Designing an antibody against a lipoyl-binding domain

The target is a lipoyl-binding domain-containing protein from an unclassified Candidatus Omnitrophota organism, and the sequence may cover just one domain.

Target sequence: MEVEVRVPDFEDVEKVTVSYWHFKEGDQVEEGKDLVEVATEKAVFNIPAPCSGILKTQVVKEGETIRPSEVIAVIQRQ

The site joins a strand (V3 to R6), the acidic loop after it (V7 to E14, including P8 and F10), and a stretch from K42 to P50 that includes F45. The binder is an antibody Fv.

Starting design: VH: QVQLVQSGSEVKKPGASVTVSCKASGYTFLYHIMHWVRQAPGQGLEWIGWIFPQVGLTNYGQKFEDRVSMTRETSISTAYMELRSLRSDDTAVYYCLTTVRGGGSRYRYWGQGTLVTVSS VL: DIQMTQSPSTLSASVGDRVTITCRASQTNVDSVAWYQQKPGKAPNILIYKASRLANGVPARFSGGGSGTEFTLTISGLQPDDFATYYCQQSLGIKYTFGQGTKVEIK

A model of the two together, with the target as the first chain:
């Protein structure tokens, strides 16, 4: 079962930059562990994994941007 | 239709804890930040914190960091705000609120409010 | 946390007046200010976001301005529906701080 991880949507944030992935595609991830660090003009924060499984897809690469509410990662649930 | 329905009013003694619930419907609960804000009688608005339900990520106002916990139960689309070590100046109406995107616009929805009264 | 100080605390005005409410931040790098209107017994409604952008459905008589540490909400041609309390709010660091409010009353 695939789980889509989304970027939180803050009212005044229109784009989010990936600063660092803590895992690579194919890695095992654990629920609650930091998955990806992101930066906005307001803050830098980590998005944790919503479940345990295999990080199947990094939708956005380091240094690239994504909009709030969009999918940033896909986890294949174990 | 988007709705946020909060739990009923509470009367508490100093030192106790309170939990206010906020049940969401009419949108995808997991993907929208839920804020908690309070307003003491005759006073202004005070932001407490937010939770992102999908992953449980929270961010609290500095004043509340050591006394508040925000959680959710995703299976019933419900957010919870617990405030511990209550004192009389915690008497307020507590609101949940969220912002939902639709058609390129943002729509803000507020719960009806929950009065918490702290008195000896 | 950043303090937001509104002035005036209370403002008396007549229908048709132009009124301006000021909000000052305690730090210089505040750039994302929202303005809310609240009527007694009701939840607040957003008017302005990002200092100057009008929220959906908000009348054009409302406008926002300012930058740095000083921000303004202006109501041009005050209407009976505009007698309410107004709050500024900042979101630096994705934490939120409200000003103490400005009550706009009938003169």
């Amino acid at each position: 079962m695939e789980v889509e991880v989304r970027v939180p949507d803050f009212e005044d944030v229109e784009k989010v930059t990936v600063s660092y992935w803590h895992f690579k595609e194919g890695d095992q991830v654990e629920e609650g562990k930091d998955l990806v660090e992101v930066a906005t003009e307001k803050a830098v924060f980590n998005i944790p994994a919503p479940c345990s499984g295999i990080l199947k897809t990094q939708v956005v690469k380091e240094g690239e941007t994504i909009r709030p509410s969009e999918v940033i990662a896909v986890i294949q649930r174990q | 239709q988007v709705q946020l329905v909060q739990s009923g009013s509470e009367v508490k003694k100093p030192g106790a804890s309170v939990t206010v619930s906020c049940k969401a419907s009419g949108y995808t609960f997991l993907y929208h930040i839920m804020h908690w804000v309070r307003q003491a009688p005759g006073q202004g608005l005070e932001w407490i914190g937010w939770i992102f339900p999908q992953v449980g990520l929270t961010n609290y106002g500095q004043k509340f960091e050591d006394r508040v916990s925000m959680t959710r139960e995703t299976s019933i689309s419900t957010a919870y705000m617990e405030l511990r070590s209550l004192r009389s100046d915690d008497t307020a109406v507590y609101y949940c609120l969220t912002t939902v995107r639709g058609g390129g616009s943002r729509y803000r929805y507020w719960g009806q409010g929950t009065l918490v009264t702290v008195s000896s | 946390d950043i303090q937001m100080t509104q002035s005036p605390s209370t403002l008396s005005a007549s229908v048709g007046d132009r009124v301006t409410i000021t909000c000052r931040a305690s730090q210089t790098n505040v750039d994302s200010v929202a303005w809310y209107q609240q009527k007694p017994g009701k939840a607040p409604n957003i008017l302005i976001y990002k200092a100057s952008r009008l929220a959906n459905g908000v009348p054009a008589r409302f406008s926002g301005g300012g930058s740095g540490t000083e921000f303004t909400l202006t109501i041009s041609g005050l209407q009976p529906d505009d007698f309410a309390t107004y709050y500024c709010q900042q979101s630096l660091g994705i934490k939120y701080t409200f000003g103490q409010g400005t009550k706009v009353e009938i003169k």

Binder residues are marked HC (heavy chain) or LC (light chain) and numbered sequentially along each; unmarked residues are the target's. All structures and binding effects here are computed, not measured.

Is the HC I33→A/LC G93→E variant a stronger or weaker binder than the starting design? Much weaker, by prediction. HC I33 in CDR-H1 rests against P8 and F10, while LC G93 in CDR-L3 forms a backbone hydrogen bond with K42. The variant has no reliable pose, so lost nonpolar bulk and crowding where glycine sat are only possible explanations.

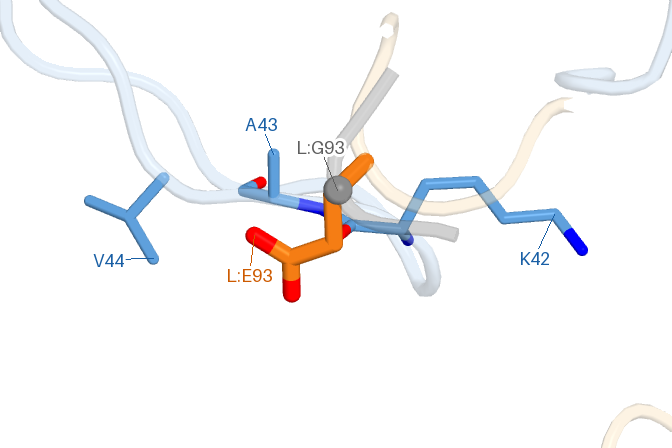
LC G93→E, overlaid on the earlier pose near K42, A43 and V44, with the old side chain gray, the new one orange and target residues blue. Throughout, dashed lines are the polar contacts of just the one model drawn; the description keeps to bonds found in a majority of the models.

Does HC F52→Y/LC R53→N improve predicted binding? Yes, greatly, and it becomes the current lead. HC F52 in CDR-H2 lay along R6, V7 and P8; tyrosine keeps a ring against P8 and adds a hydrogen bond to the R6 backbone. LC N53 gives up the arginine's salt bridge to E14. The new hydrogen bond plausibly explains the gain, though neither substitution is tested alone.

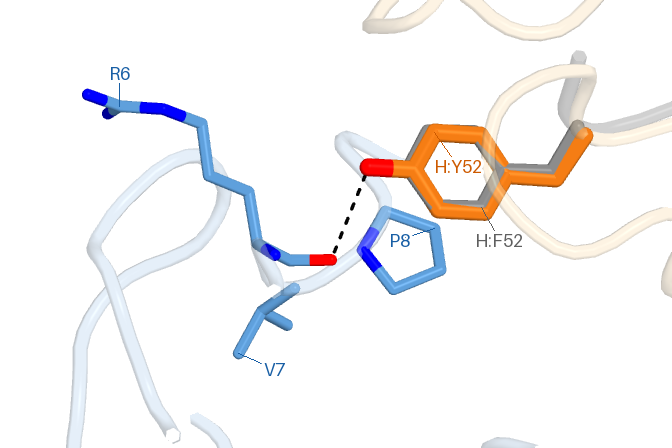
HC F52→Y beside R6, V7 and P8.

Does LC V30→G/LC L92→Q outperform the current lead? No, they are predicted to perform alike, so the lead stays. LC position 30 has no lasting target contact either way, and LC Q92 only grazes K42, which the leucine leaned on. That contact may be worth little, although changes elsewhere could offset its loss.

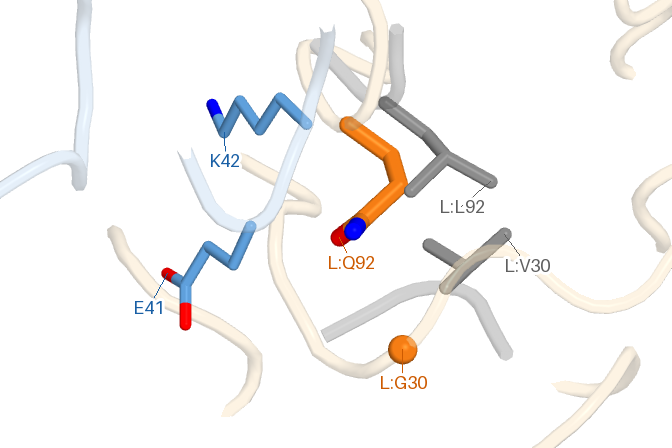
LC L92→Q and LC V30→G, with E41 and K42.

Where does HC L57→W/LC I94→L land relative to the current lead? Far below it in predicted binding. HC L57 touches F45 and P48, and tryptophan extends this to P8 and F10. Meanwhile, LC L94 keeps F10 but trades the isoleucine's A43 and F45 for E11. Wider contact need not mean better fit: the large ring may crowd this patch, or leaving F45 may be costly.

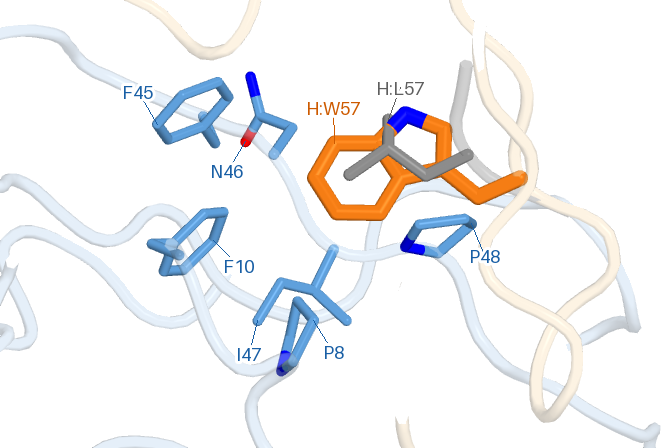
HC L57→W among P8, F10, F45 and P48.

Should LC S91→I/LC G93→R be avoided? Yes, predicted binding drops. LC S91 hydrogen-bonds to K42, whereas isoleucine sets a nonpolar group against acidic E11 and D12, probably a poor match. LC R93 merely brushes K42, another positive residue, and LC S32 loses its hold on D12.

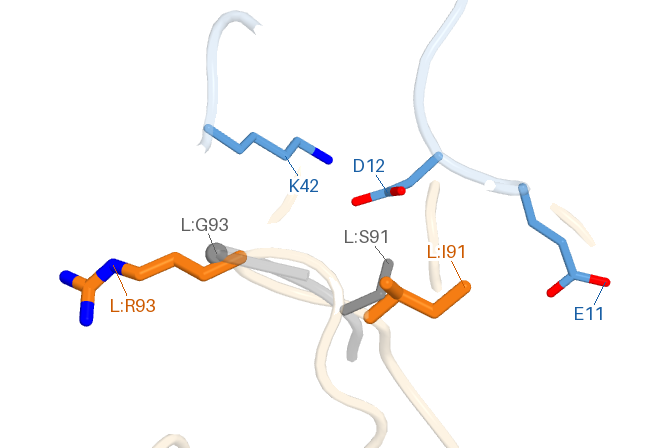
LC S91→I and LC G93→R near E11, D12 and K42.

What's the likely effect of HC V100→L/LC V30→G? A predicted gain, making this the current lead. Neither position steadily touches the target, before or after. Yet D9 changes partners, leaving HC R101 and HC R106 for hydrogen bonds with HC H32 and the HC I33 backbone. The effect is presumably indirect, perhaps through loop shape.

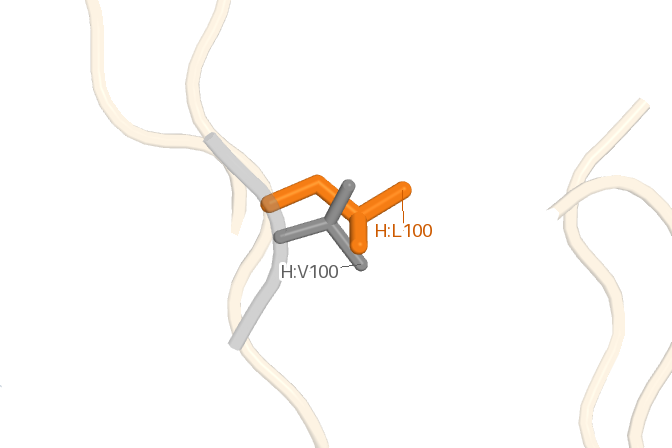
HC V100→L, with no target residue close enough to draw.

Is HC Y31→F/HC Y52→K a stronger or weaker binder than the current lead? It is predicted to be far weaker. HC Y31 lies against R6, and HC Y52 bonds to the R6 backbone while covering V7 and P8. No dependable pose emerges. Phenylalanine removes only a hydroxyl, so swapping a ring for flexible, charged lysine seems the larger disruption.

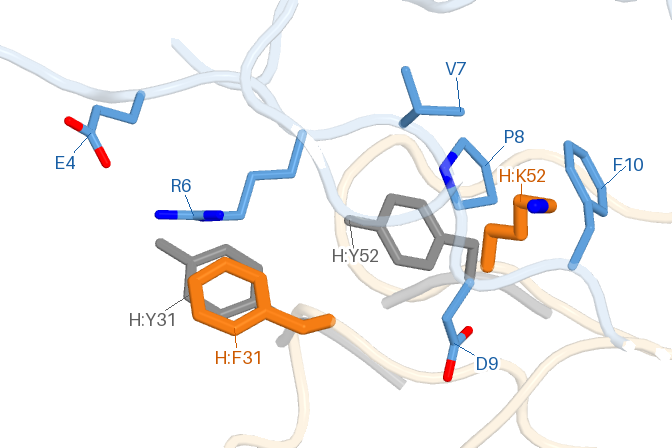
HC Y52→K and HC Y31→F, overlaid on the earlier pose near R6, V7 and P8.

Does HC L57→W/LC I94→W improve binding? No, the prediction is much worse. HC W57 again spreads from F45 onto P8 and F10, while LC W94 keeps F45 but loses F10. Both variants with HC W57 fare badly, suggesting too much bulk there, but both also alter LC position 94.

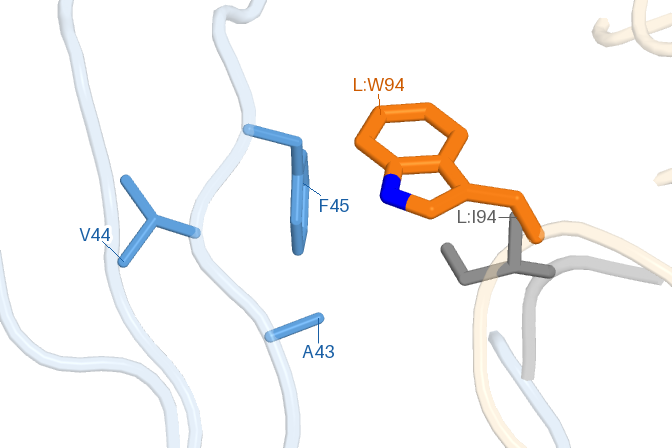
LC I94→W near A43, V44 and F45, with the old binder overlaid on the new pose.

Does HC H32→N/HC R101→K outperform the current lead? No, it is predicted to underperform. HC N32 drops the histidine's hydrogen bond to D9, and the HC I33 backbone lets go too. HC K101, replacing an arginine that skimmed the loop, forms a salt bridge with D9, as does HC R106. These charge pairs apparently cannot replace CDR-H1's close grip.

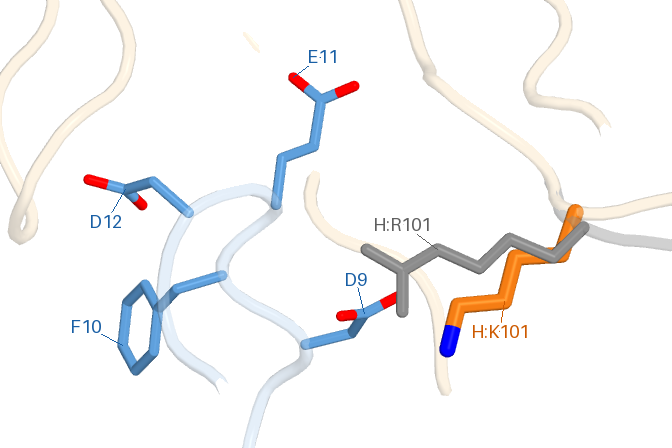
HC R101→K beside D9, F10, E11 and D12.

Where does HC I33→H/HC L57→T land relative to the current lead? Far below it, in the model. HC I33 spanned P8, D9 and F10, but histidine scarcely reaches P8. HC T57 leaves F45 and only brushes P48. The pose shifts and HC W50 loses F10, consistent with polar side chains undermining a nonpolar anchor.

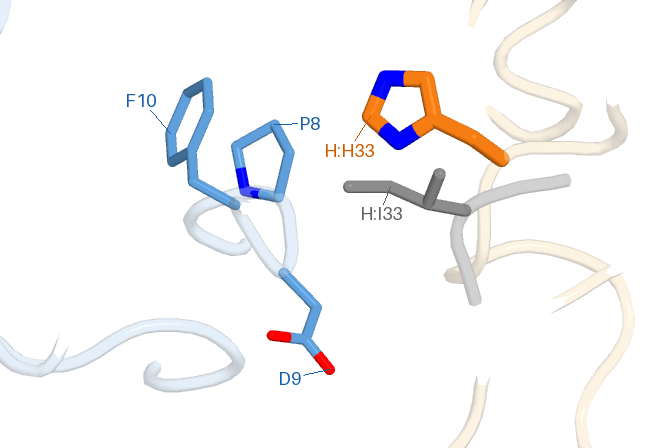
HC I33→H near P8, D9 and F10.

Should HC Y52→S/LC Q27→D be avoided? Yes, computed binding falls sharply, and the pose is uncertain. Serine has a hydroxyl but lacks the tyrosine's reach to the R6 backbone and its ring for V7 and P8. LC Q27 hardly touched K42, making HC position 52 the likelier cause.

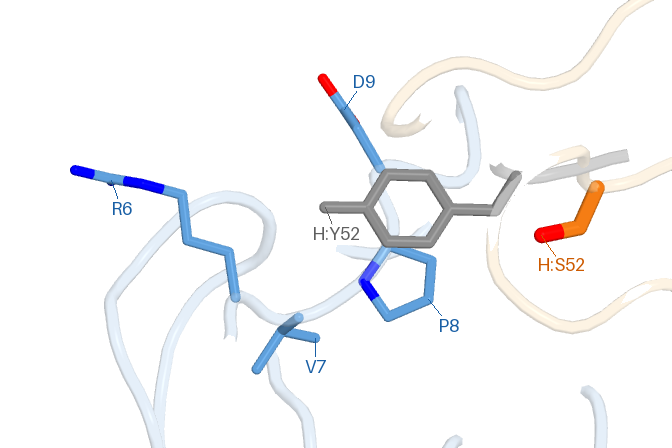
HC Y52→S beside R6, V7, P8 and D9.

What's the likely effect of HC I33→K/LC S32→I? A large predicted loss. HC K33 adds a salt bridge to D9 but abandons P8 and F10, and HC H32 loses its D9 hydrogen bond. LC I32 touches D12 as serine did, without a hydroxyl to suit it. Charge pairing seems a poor exchange for the nonpolar fit at HC position 33.

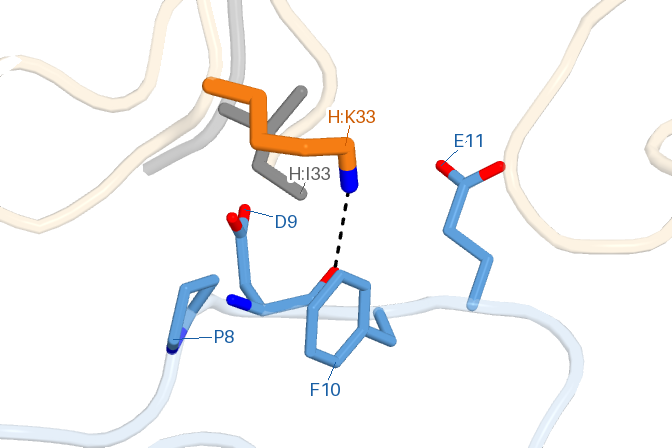
HC I33→K with P8, D9, F10 and E11.

Is HC H32→K/HC Q54→F a stronger or weaker binder than the current lead? Much weaker, as modelled. HC K32 forms a salt bridge with D9, but HC I33 loses that residue. HC F54 touches V5 and P50, yet its ring cannot make the glutamine's hydrogen bonds to the E4 and R6 backbone. That exposed strand edge probably needs a polar partner.

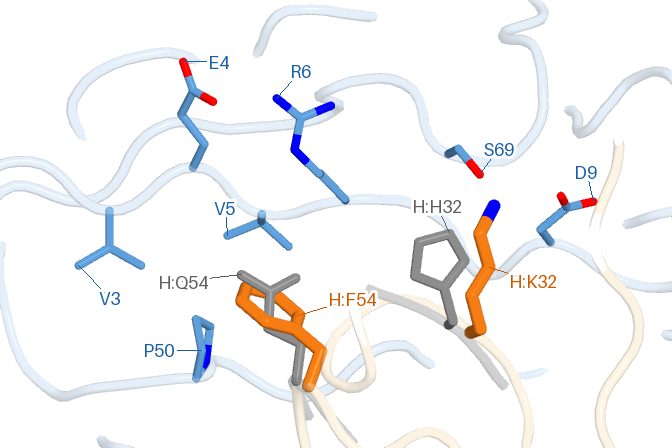
HC Q54→F and HC H32→K near E4, V5, R6, D9 and P50.

Does HC I33→Y/LC I94→L improve binding? No, predicted binding is far worse. HC Y33 reaches the E11 backbone but loses P8 and the backbone bond to D9. LC L94 retains F10 and F45 and adds K42, so the bulky tyrosine looks the more disruptive change.

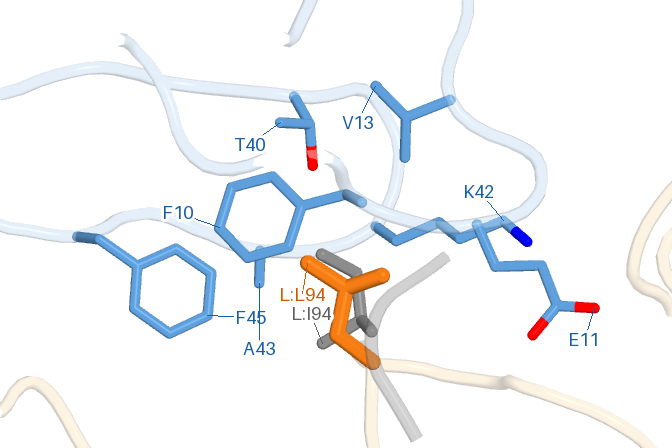
LC I94→L among F10, K42, A43 and F45.

Does LC I94→E/LC Y96→W outperform the current lead? Yes, by prediction, and it takes over as lead. LC E94 keeps the isoleucine's contacts with F10 and F45 and adds hydrogen bonds to the E11 and D12 backbone. Its own backbone and that of LC G93 also bond to D12. LC W96 loses the tyrosine's hydrogen bond to E11. The new network may outweigh repulsion from D12, although tryptophan's contribution cannot be separated.

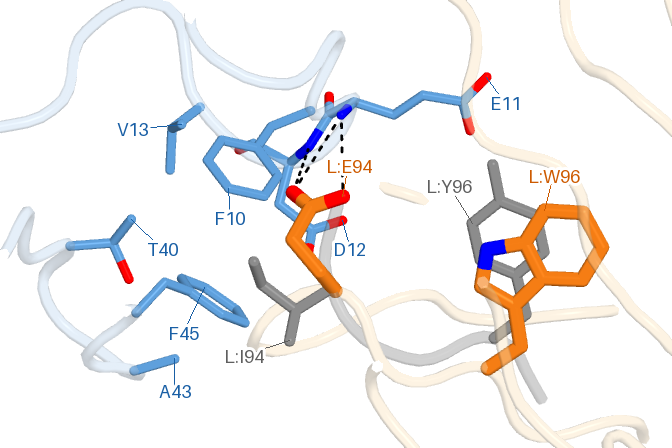
LC I94→E and LC Y96→W near F10, E11, D12 and F45.

Where does HC I33→F/LC G93→V land relative to the current lead? Far below it, according to the prediction. HC F33 still touches P8, D9 and F10 but loses the backbone bond to D9. LC V93 keeps its bond to D12 and adds F10, K42 and F45. However, HC W50 loses F10 and HC Y52 loses its R6 bond, suggesting that added bulk displaces the neighbours.

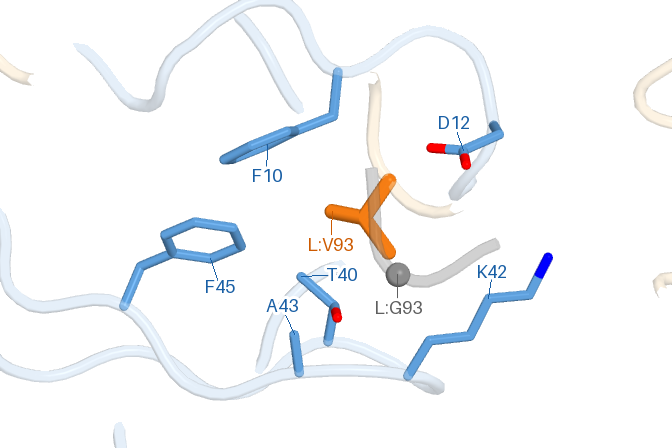
LC G93→V near F10, D12, K42 and F45.

Should HC Y52→D/LC E94→D be avoided? Yes, expected binding drops steeply. HC D52 retains only P8, losing V7 and the R6 bond. LC D94 retains only F10, losing F45 and the hydrogen bonds to E11 and D12. Aspartate has glutamate's charge but is one carbon shorter, so reach probably matters.

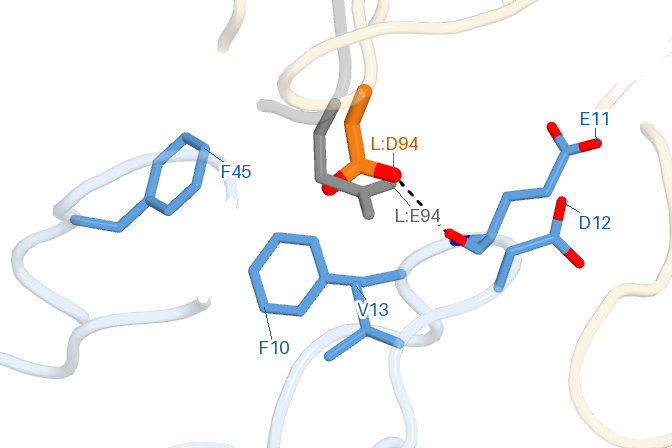
LC E94→D beside F10, E11, D12 and F45.

The best design carries HC F52→Y/HC V100→L/LC V30→G/LC R53→N/LC I94→E/LC Y96→W. It is predicted to bind far better than the start, with a confidently modelled interface.

Final design: VH: QVQLVQSGSEVKKPGASVTVSCKASGYTFLYHIMHWVRQAPGQGLEWIGWIYPQVGLTNYGQKFEDRVSMTRETSISTAYMELRSLRSDDTAVYYCLTTLRGGGSRYRYWGQGTLVTVSS VL: DIQMTQSPSTLSASVGDRVTITCRASQTNGDSVAWYQQKPGKAPNILIYKASNLANGVPARFSGGGSGTEFTLTISGLQPDDFATYYCQQSLGEKWTFGQGTKVEIK

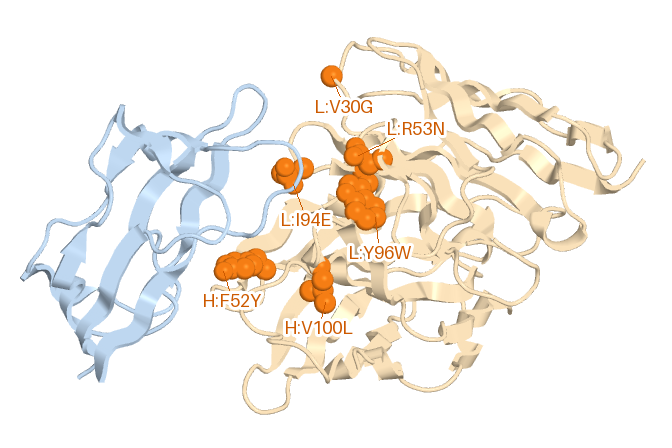
The final complex, with the target pale blue, the binder pale orange and side chains that differ from the start as orange spheres.

So what does this target want? Substitutions came in pairs, so each preference is an inference. The predictions favor a closely fitted nonpolar core: HC I33 against P8 and F10, HC W50 against F10 and F45, HC L57 against F45, and HC V55 against I47, P48 and P50. Every variant replacing HC I33 or HC L57 is predicted to be far worse.

Around that core, they favor polar groups that reach the target's backbone: HC Y52 and HC Q54 along the strand, and LC E94 at E11 and D12. HC H32 and the HC I33 backbone hold D9, LC S91 and LC G93 hold D12, and HC R108 pairs with E11.

The predictions argue against extra bulk in the core, replacing the ring at HC position 52, and any of the side chains tried in place of LC G93. They also discourage trading close contacts for salt bridges to D9: acidic as this loop is, shape and backbone hydrogen bonds appear to matter more than added positive charge.